# Reading a nanobody interface, variant by variant

The starting design is a 119-residue nanobody set against a putative bacterial tRNA (cytidine(34)-2'-O)-methyltransferase. Every structure and every verdict on binding here is computed, not measured.

Target sequence: MLNAMPAVVLVHPQIPPNTGNIARTCAATQTPLHLIEPLGFELSDRYLKRAGLDYWPYVTLYCHPDWATFLKTAHRHGRLIAFEPAAQQIYWDFTFTESDWLVFGSEPDGIPADVLASCDAFLKIPMWQPAVRSLNLSASVAIALMEVYRQLYSSTA

Starting binder sequence: QVQLVESGGGVVQPGRSLRLSCAASGFTLSDYSMGWYRQAPGKQRELVAYIHGGESITRYADSVKGRFTISRDNSKNTMYLQMNSLKPEDTAVYYCARPNKRDPDKLYWGQGTQVTVSS

Co-folded model of the target and the binder:
Amino acid sequence: MLNAMPAVVLVHPQIPPNTGNIARTCAATQTPLHLIEPLGFELSDRYLKRAGLDYWPYVTLYCHPDWATFLKTAHRHGRLIAFEPAAQQIYWDFTFTESDWLVFGSEPDGIPADVLASCDAFLKIPMWQPAVRSLNLSASVAIALMEVYRQLYSSTA
Amino acid sequence: QVQLVESGGGVVQPGRSLRLSCAASGFTLSDYSMGWYRQAPGKQRELVAYIHGGESITRYADSVKGRFTISRDNSKNTMYLQMNSLKPEDTAVYYCARPNKRDPDKLYWGQGTQVTVSS
Repeated sequence: MLNAMPAVVLVHPQIPPNTGNIARTCAATQTPLHLIEPLGFELSDRYLKRAGLDYWPYVTLYCHPDWATFLKTAHRHGRLIAFEPAAQQIYWDFTFTESDWLVFGSEPDGIPADVLASCDAFLKIPMWQPAVRSLNLSASVAIALMEVYRQLYSSTA
Repeated sequence: QVQLVESGGGVVQPGRSLRLSCAASGFTLSDYSMGWYRQAPGKQRELVAYIHGGESITRYADSVKGRFTISRDNSKNTMYLQMNSLKPEDTAVYYCARPNKRDPDKLYWGQGTQVTVSS
């Protein structure tokens, strides 16, 4: 079955409120959310639950023990699109599809090397202030995901 | 045939520098991600540095951040590891490797080059 909507993949997320906020965004947009363990927190973490509020029942959530297992069992089709500050291509110049998997790394370390090696494309969210080295993870996901949906809604017109 | 040939290893004193080279043949280096790994006696092989083939995206092990720099010269189809401020704990056989996009457990390996840091 082709993925009819993009999916979000968080690799080794470490900060519970960020993941909770991302889950809320994914719930609102009906976007599957995949977490690649190890996580920096338990899924029962109170700060994680607080960030997701009443929206957790609406999250289509998948947890995977490692990247290799994700590739073998969950990722069947579609491109793996890495969001990486060091990338050359700006995300809004990229043409997305409904089969794309949006891949984001951990807050302290970014996307691990083995994950980067699996990815098909590499995109940045532009920042013009050199003192700001990265955006908050939940902000990055929201920016990327809404551009994907903007493009998909435009193509159905 | 995919071939990876490391060179530039040797015996050096602590605090000195070495530059390792990995000459690639049988494929275009800029089309693939590449890594440097090392294996000290009695230890498991570990990733030291990684560079994406089409981008200037790099990753480093915490133990080498700020001291080692991975780079490549696409015109020579060669990857480099500049190792500065070498420590005795950097003593290992160093391998260059090309990861497999579809199977992260399968890599193409070079033969390795010995780096020894001792007084």

Numbering runs sequentially along each chain, with no antibody scheme.

The binder's Ser33 (CDR1), Tyr50 (CDR2) and Pro99 (CDR3) gather around a target helix bearing Ala113, Leu116 and Ala117. Its CDR2 residues His52, Glu55 and Ile57 meet Phe122 on a target strand, while Pro104 in CDR3 reaches a second helix. Two salt bridges complete the site: binder Arg59 to target Glu84, and binder Lys101 to target Asp120.

Each variant is built on the running best, initially this design, and compared with it. All replacements are in the binder.

## 1. What do Glu55Arg and Pro99Ala do?

Binder Glu55 touches target Gln88 and Phe122 and hydrogen-bonds to the Gln88 backbone. Binder Pro99 rests on target Ala117.

Prediction: The variant ranks worse, with no reliable pose. Reversing a charge may upset the CDR2 contacts, or losing proline's rigidity may loosen CDR3.

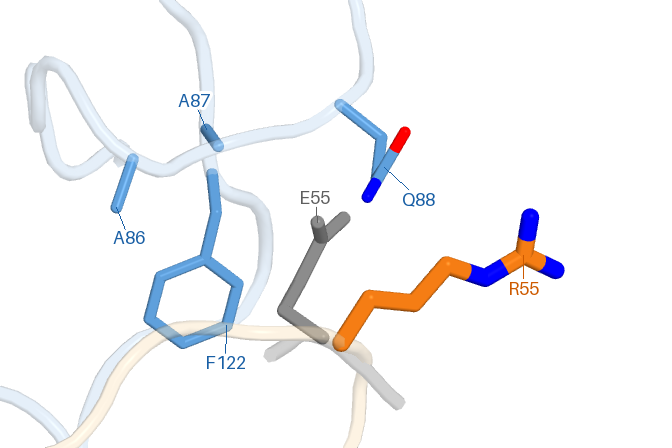
Glu55Arg overlaid on the earlier pose near target Gln88 and Phe122, with the old side chain gray, the new one orange and target residues blue. These views use one predicted model apiece and draw its polar contacts as dashes; only those that persist from model to model count as bonds in the text.

## 2. How do Ser33Asn and Asn100Asp fare?

Binder Ser33 lies against target Ala117, while Asn100 in CDR3 makes no lasting contact.

Prediction: The pair is disfavored by the calculation, and the binder's placement is uncertain. Asparagine's polar amide may suit the alanine surface poorly, though the added negative charge could also matter.

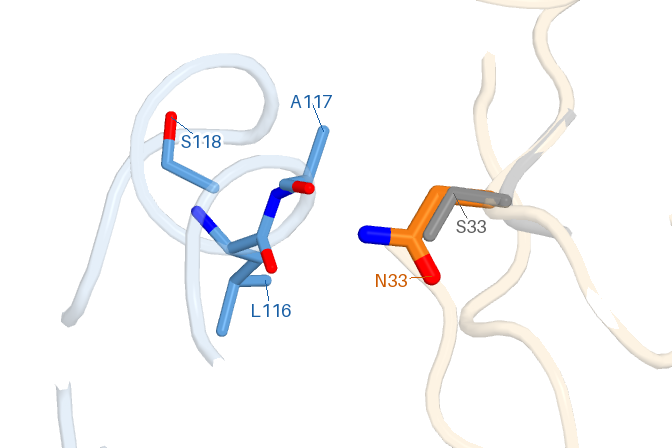
Ser33Asn on the earlier pose, beside target Leu116, Ala117 and Ser118.

## 3. What about Ile57Leu with Arg59Tyr?

Binder Ile57 contacts target Glu84, Ala86 and Phe122. Besides its salt bridge, binder Arg59 hydrogen-bonds to the target's Ile111 backbone and leans on its Leu116.

Prediction: This variant underperforms in silico, without a dependable pose. Tyrosine cannot supply arginine's positive charge, which is a plausible cause.

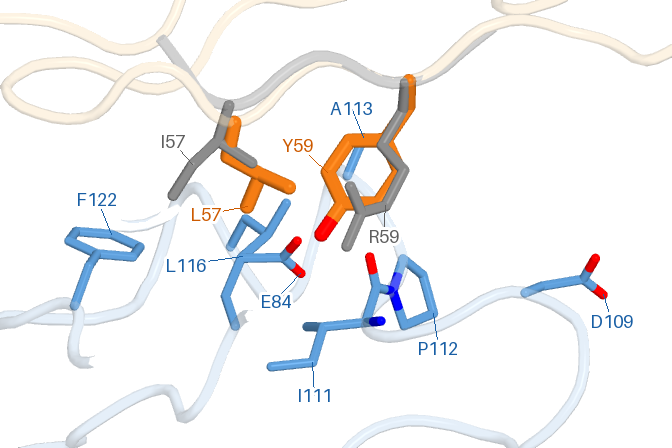
Arg59Tyr and Ile57Leu on the earlier pose, near target Glu84, Ile111 and Phe122.

## 4. Where do Ile57Phe and Arg59Ile rank?

The same CDR2 residues change: Ile57, which touches target Phe122, and Arg59, the partner of target Glu84.

Prediction: They rank worse, and no clear pose emerges. Isoleucine offers neither a salt bridge nor a side-chain hydrogen bond, and phenylalanine may crowd its neighbours.

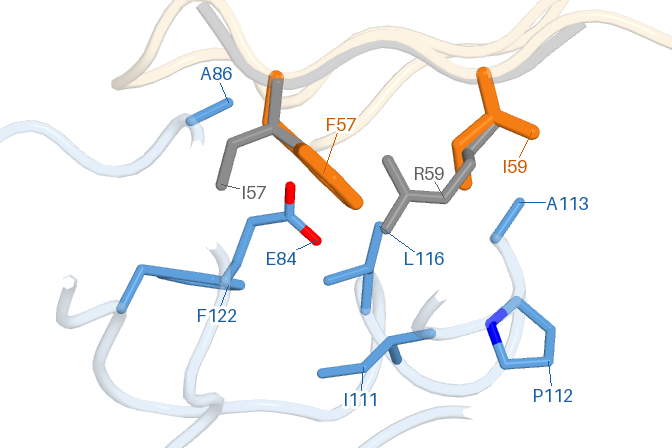
Ile57Phe and Arg59Ile on the earlier pose, near target Glu84, Ala86 and Phe122.

## 5. What follows from His52Ala and Arg59Tyr?

Binder His52 sits against target Phe122, and binder Arg59 links to target Glu84 and Ile111.

Prediction: The combination is predicted to be deleterious. Its geometry is unresolved, but it removes both a ring that can pack against phenylalanine and a charge, and either loss could matter.

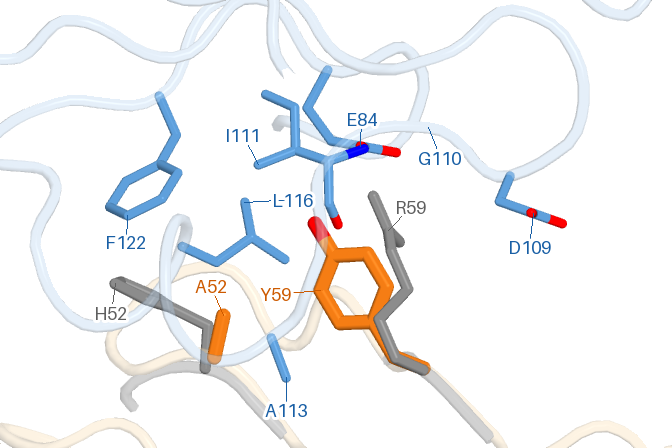
His52Ala and Arg59Tyr on the earlier pose, with target Glu84, Leu116 and Phe122.

## 6. How does Ser33Asn do alongside Asp105Leu?

Binder Ser33 contacts target Ala117, and Asp105 in CDR3 only grazes target Lys72.

Prediction: The calculation disfavors this pair and gives no trustworthy pose. Both variants containing Ser33Asn fall behind, which casts suspicion on it without isolating it.

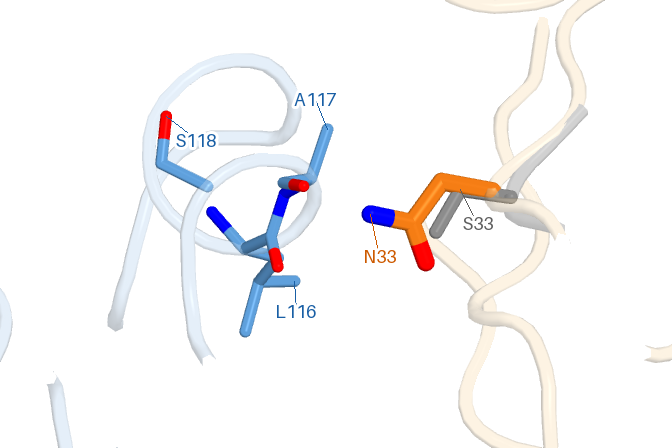
Ser33Asn overlaid on the earlier pose at target Leu116, Ala117 and Ser118.

## 7. What happens with Tyr50Trp and Arg59Tyr?

Binder Tyr50 covers target Ala113, Leu116 and Ala117, while binder Arg59 pairs with target Glu84.

Prediction: The variant ranks worse and cannot be placed reliably. Tryptophan may be too bulky, but the missing arginine could be explanation enough. The start remains the running best.

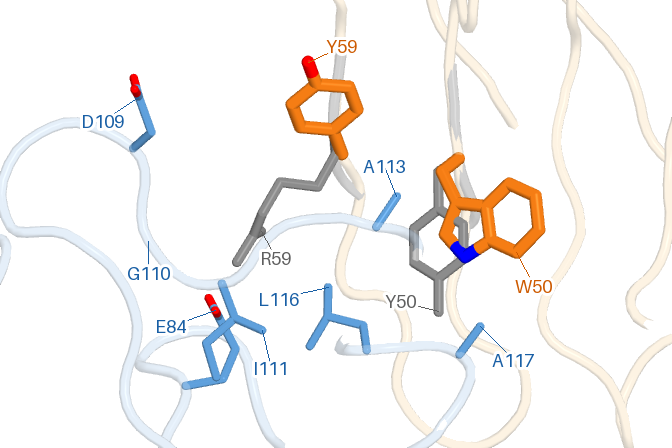
Tyr50Trp and Arg59Tyr on the earlier pose, near target Glu84, Ala113 and Ala117.

## 8. What comes of His52Val and Pro99Ile?

Binder His52 meets target Phe122, and binder Pro99 meets target Ala117.

Prediction: This variant ranks far better and becomes the running best. Binder Val52 touches target Leu116 as well as Phe122, plausibly a good match of nonpolar surfaces. Binder Ile99 only brushes target Ala117, however, and the binder's Tyr50 and Pro104 lose some packing. The contacts do not explain so large a gain.

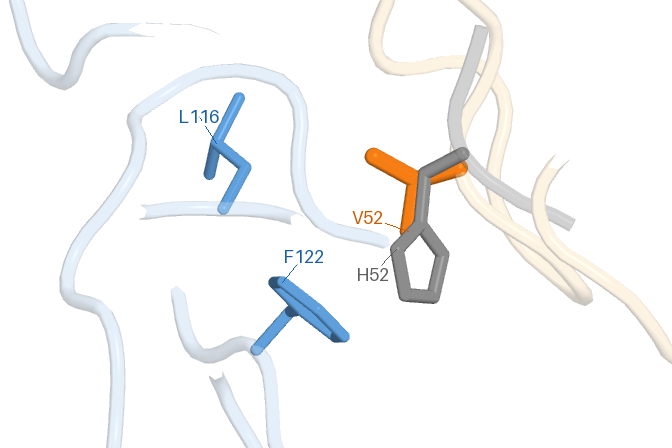
His52Val beside target Leu116 and Phe122.

## 9. How do Gly54Ser and Arg59Asp compare?

Gly54 in CDR2 skims target Gln88. Binder Arg59 holds its polar links and here touches target Ala113 and Leu116.

Prediction: The modelled interface deteriorates sharply, leaving no reliable pose. Aspartate would put a negative charge near target Glu84, probably exchanging attraction for repulsion.

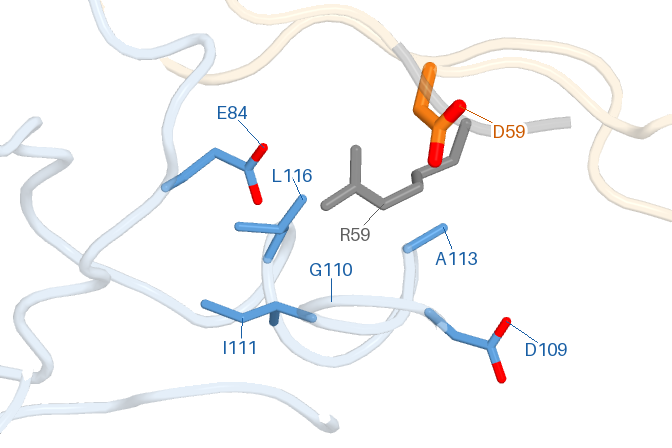
Arg59Asp with target Glu84, Asp109 and Ile111.

## 10. What do Ile99Tyr and Arg102Tyr change?

In CDR3, Ile99 just reaches target Ala117, and Arg102 has no consistent partner.

Prediction: The variant outperforms the running best in silico, and both replacements carry forward. Binder Tyr99 lies against target Asp114 and Ala117, and binder Tyr102 against target His75. Binder Tyr50 also gains a hydrogen bond to the target's Ala113 backbone, although some packing is lost elsewhere. The broad rings may cover surface that their predecessors miss.

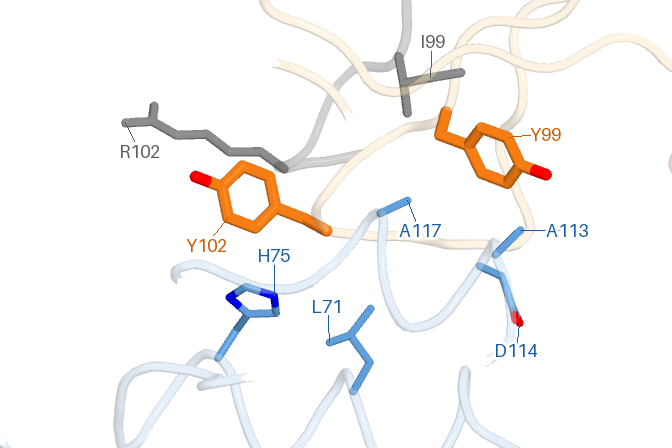
Ile99Tyr and Arg102Tyr with target His75, Asp114 and Ala117.

## 11. What is the effect of Lys101Glu and Asp105Met?

Binder Lys101 bridges to target Asp120, and its backbone hydrogen-bonds to target Ser118. Binder Asp105 lightly touches target Ala68.

Prediction: The pair is strongly disfavored by the calculation, with no settled pose. Glutamate facing aspartate is the likelier problem, since position 105 has little contact to lose.

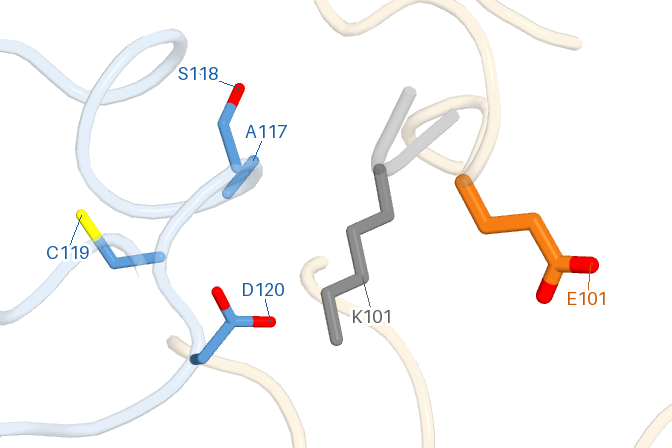
Lys101Glu on the earlier pose, near target Ser118 and Asp120.

## 12. How do Arg59Val and Asp103Gly fare?

Binder Arg59 engages target Glu84, Ile111 and Leu116, whereas Asp103 in CDR3 scarcely meets target Leu71.

Prediction: The result ranks far worse, and its placement is uncertain. Short, uncharged valine cannot reproduce arginine's polar links, and glycine may make CDR3 too flexible.

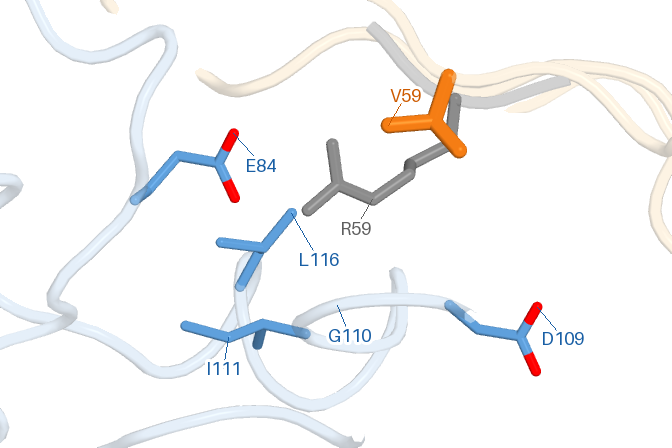
Arg59Val on the earlier pose, near target Glu84, Ile111 and Leu116.

## 13. What about Asp31Ser with Tyr102Arg?

Asp31 in CDR1 has no stable contact, and binder Tyr102 rests on target His75.

Prediction: The variant underperforms in silico. Binder Ser31 likewise finds no steady partner, and the restored Arg102 only grazes target Leu71. Losing the ring's contact with histidine is the likely cost, even though binder Glu55 regains contact with target Gln88.

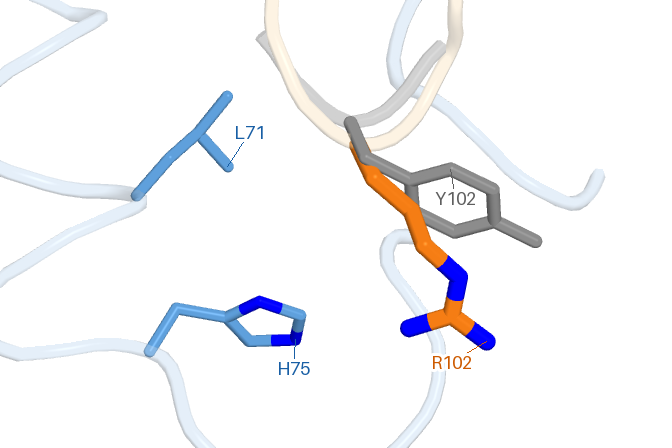
Tyr102Arg with target Leu71 and His75.

## 14. Where do Val52His and Ser56His rank?

In CDR2, Val52 contacts target Leu116 and Phe122, and Ser56 brushes target Gln88.

Prediction: The modelled interface improves greatly, making this the running best. Binder His52 meets target Phe122, binder His56 skims target Ala86 and Gln88, and binder Ile57 trades target Ala87 for Leu116. Binder Tyr50 loses its hydrogen bond to target Ala113.

These shifts do not clearly account for the gain. Large improvements accompany both the removal and the return of His52, so the partner replacements or the changed surroundings may be decisive.

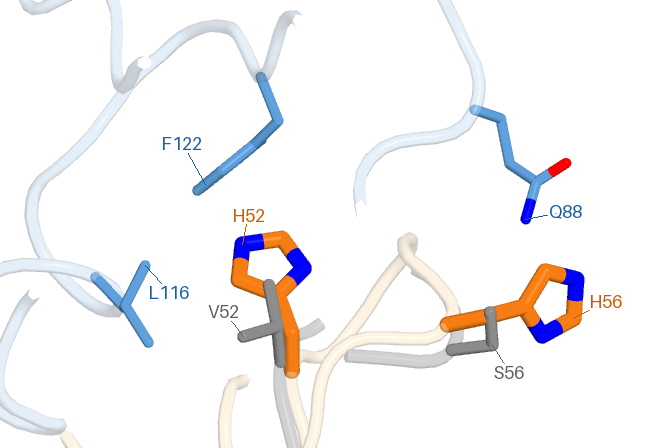
Val52His and Ser56His with target Gln88, Leu116 and Phe122.

## 15. What do His52Phe and Glu55Gln do?

The binder's His52 and Glu55 both lie against target Phe122.

Prediction: Together they are predicted to be strongly deleterious, and no dependable pose results. Although the shapes change little, the larger, nonpolar ring or the lost negative charge may disturb how CDR2 sits.

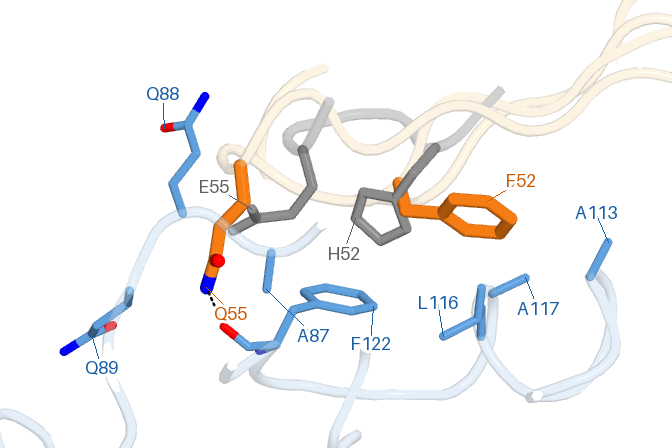
His52Phe and Glu55Gln with target Gln88, Leu116 and Phe122.

## 16. What happens with Glu55Ala and Pro104Trp?

Binder Glu55 touches target Phe122, and binder Pro104 now nestles against target Trp67, Ala68 and Leu71.

Prediction: This design ranks far worse, with its pose unresolved. Tryptophan may not fit where compact proline does, and alanine gives up glutamate's reach and charge.

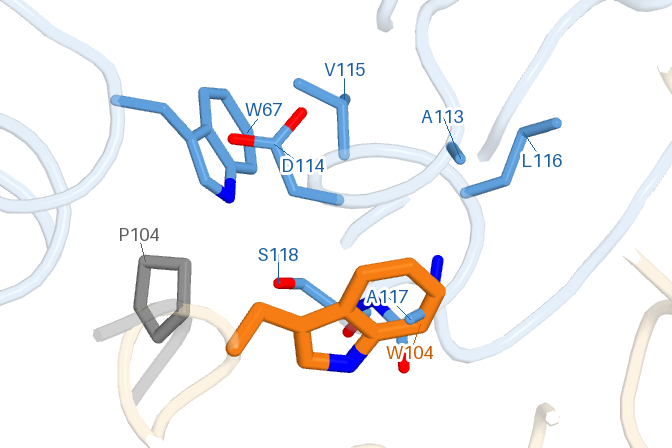
Pro104Trp on the earlier pose, near target Trp67, Asp114 and Ser118.

## 17. How do the smaller side chains of Ser33Gly and Tyr50Val compare?

Binder Ser33 touches target Ala117. Binder Tyr50 now hydrogen-bonds to that residue's backbone and covers target Ala113 and Leu116.

Prediction: The modelled interface deteriorates markedly. Binder Val50 contacts target Ala113 and Ala117 without the hydrogen bond, and binder Gly33 hardly reaches the helix. Despite new CDR2 contacts elsewhere, binder Lys101 loses its hold on target Ser118. The smaller residues may let the binder shift.

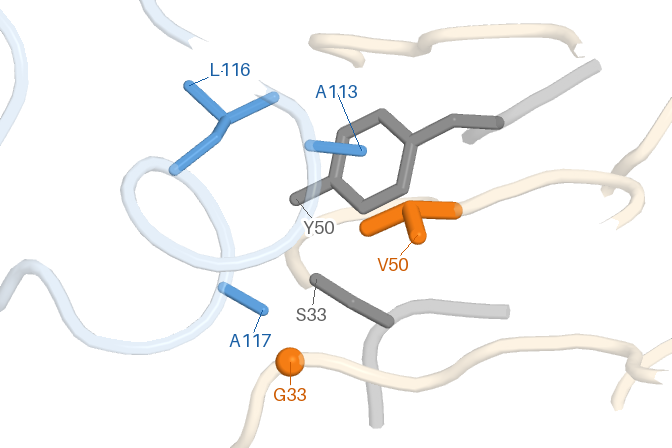
Ser33Gly and Tyr50Val with target Ala113, Leu116 and Ala117.

## 18. What comes of Ser33Trp and Tyr50Met?

The binder's Ser33 and Tyr50 together cover target Ala113, Leu116 and Ala117.

Prediction: The calculation strongly disfavors the pair. Binder Trp33 touches target Leu116, Ala117 and Phe122 and hydrogen-bonds to the Leu116 backbone. Yet binder Met50 keeps only target Ala113, and binder Lys101 again parts from target Ser118. The tryptophan's new contacts apparently cannot offset those losses.

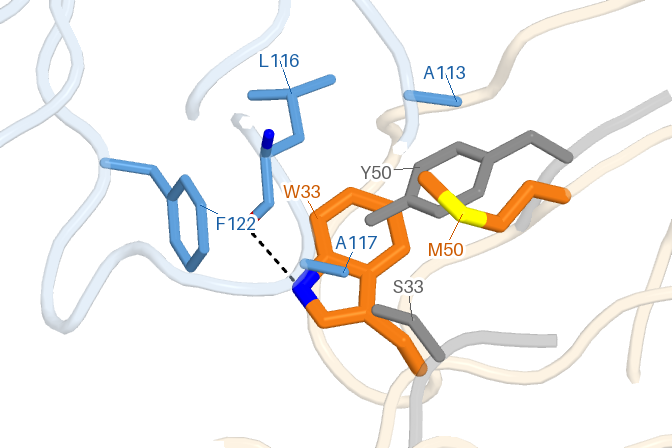
Ser33Trp and Tyr50Met with target Ala113, Leu116, Ala117 and Phe122.

## The overall best and what this target wants

Variant 14 is the overall best, ranking far better than the start with a confidently predicted interface. Its net replacements are Ser56His, Pro99Tyr and Arg102Tyr.

Final binder sequence: QVQLVESGGGVVQPGRSLRLSCAASGFTLSDYSMGWYRQAPGKQRELVAYIHGGEHITRYADSVKGRFTISRDNSKNTMYLQMNSLKPEDTAVYYCARYNKYDPDKLYWGQGTQVTVSS

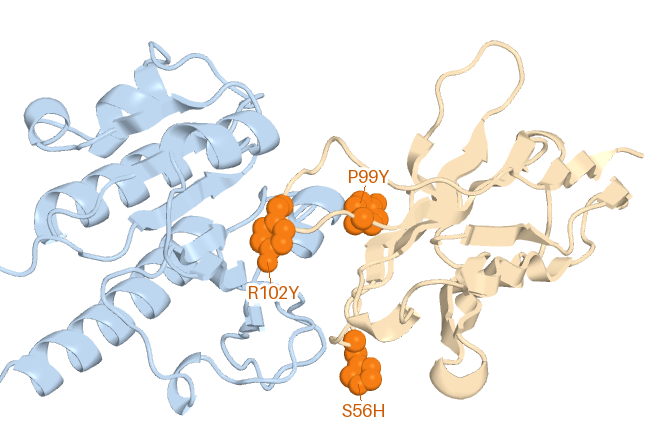
The whole final complex, with the target pale blue, the binder pale orange and side chains that differ from the start as orange spheres.

Because replacements come in pairs, preferences at single positions are inferences. The predictions favor a binder that covers the target's nonpolar Ala113, Leu116, Ala117 and Phe122 while offering positive charges to the flanking acids: Arg59 for target Glu84 and Lys101 for target Asp120. Every variant that gives up either charge ranks lower.

On the central helix, they favor a small serine at binder position 33 and tyrosines at 50 and 99, with Tyr50 supplying both packing and a hydrogen bond. Around target Phe122, they favor keeping the binder's Glu55 and Ile57, with histidine or valine at 52. Toward the edges, the preferred design sets binder Tyr102 on target His75, fits compact Pro104 against the second helix, and carries His56, whose role is unclear.

The calculations argue against acidic or uncharged residues at binder position 59, a charge reversal at 101, extra bulk at 33 or 104, and trading away Tyr50.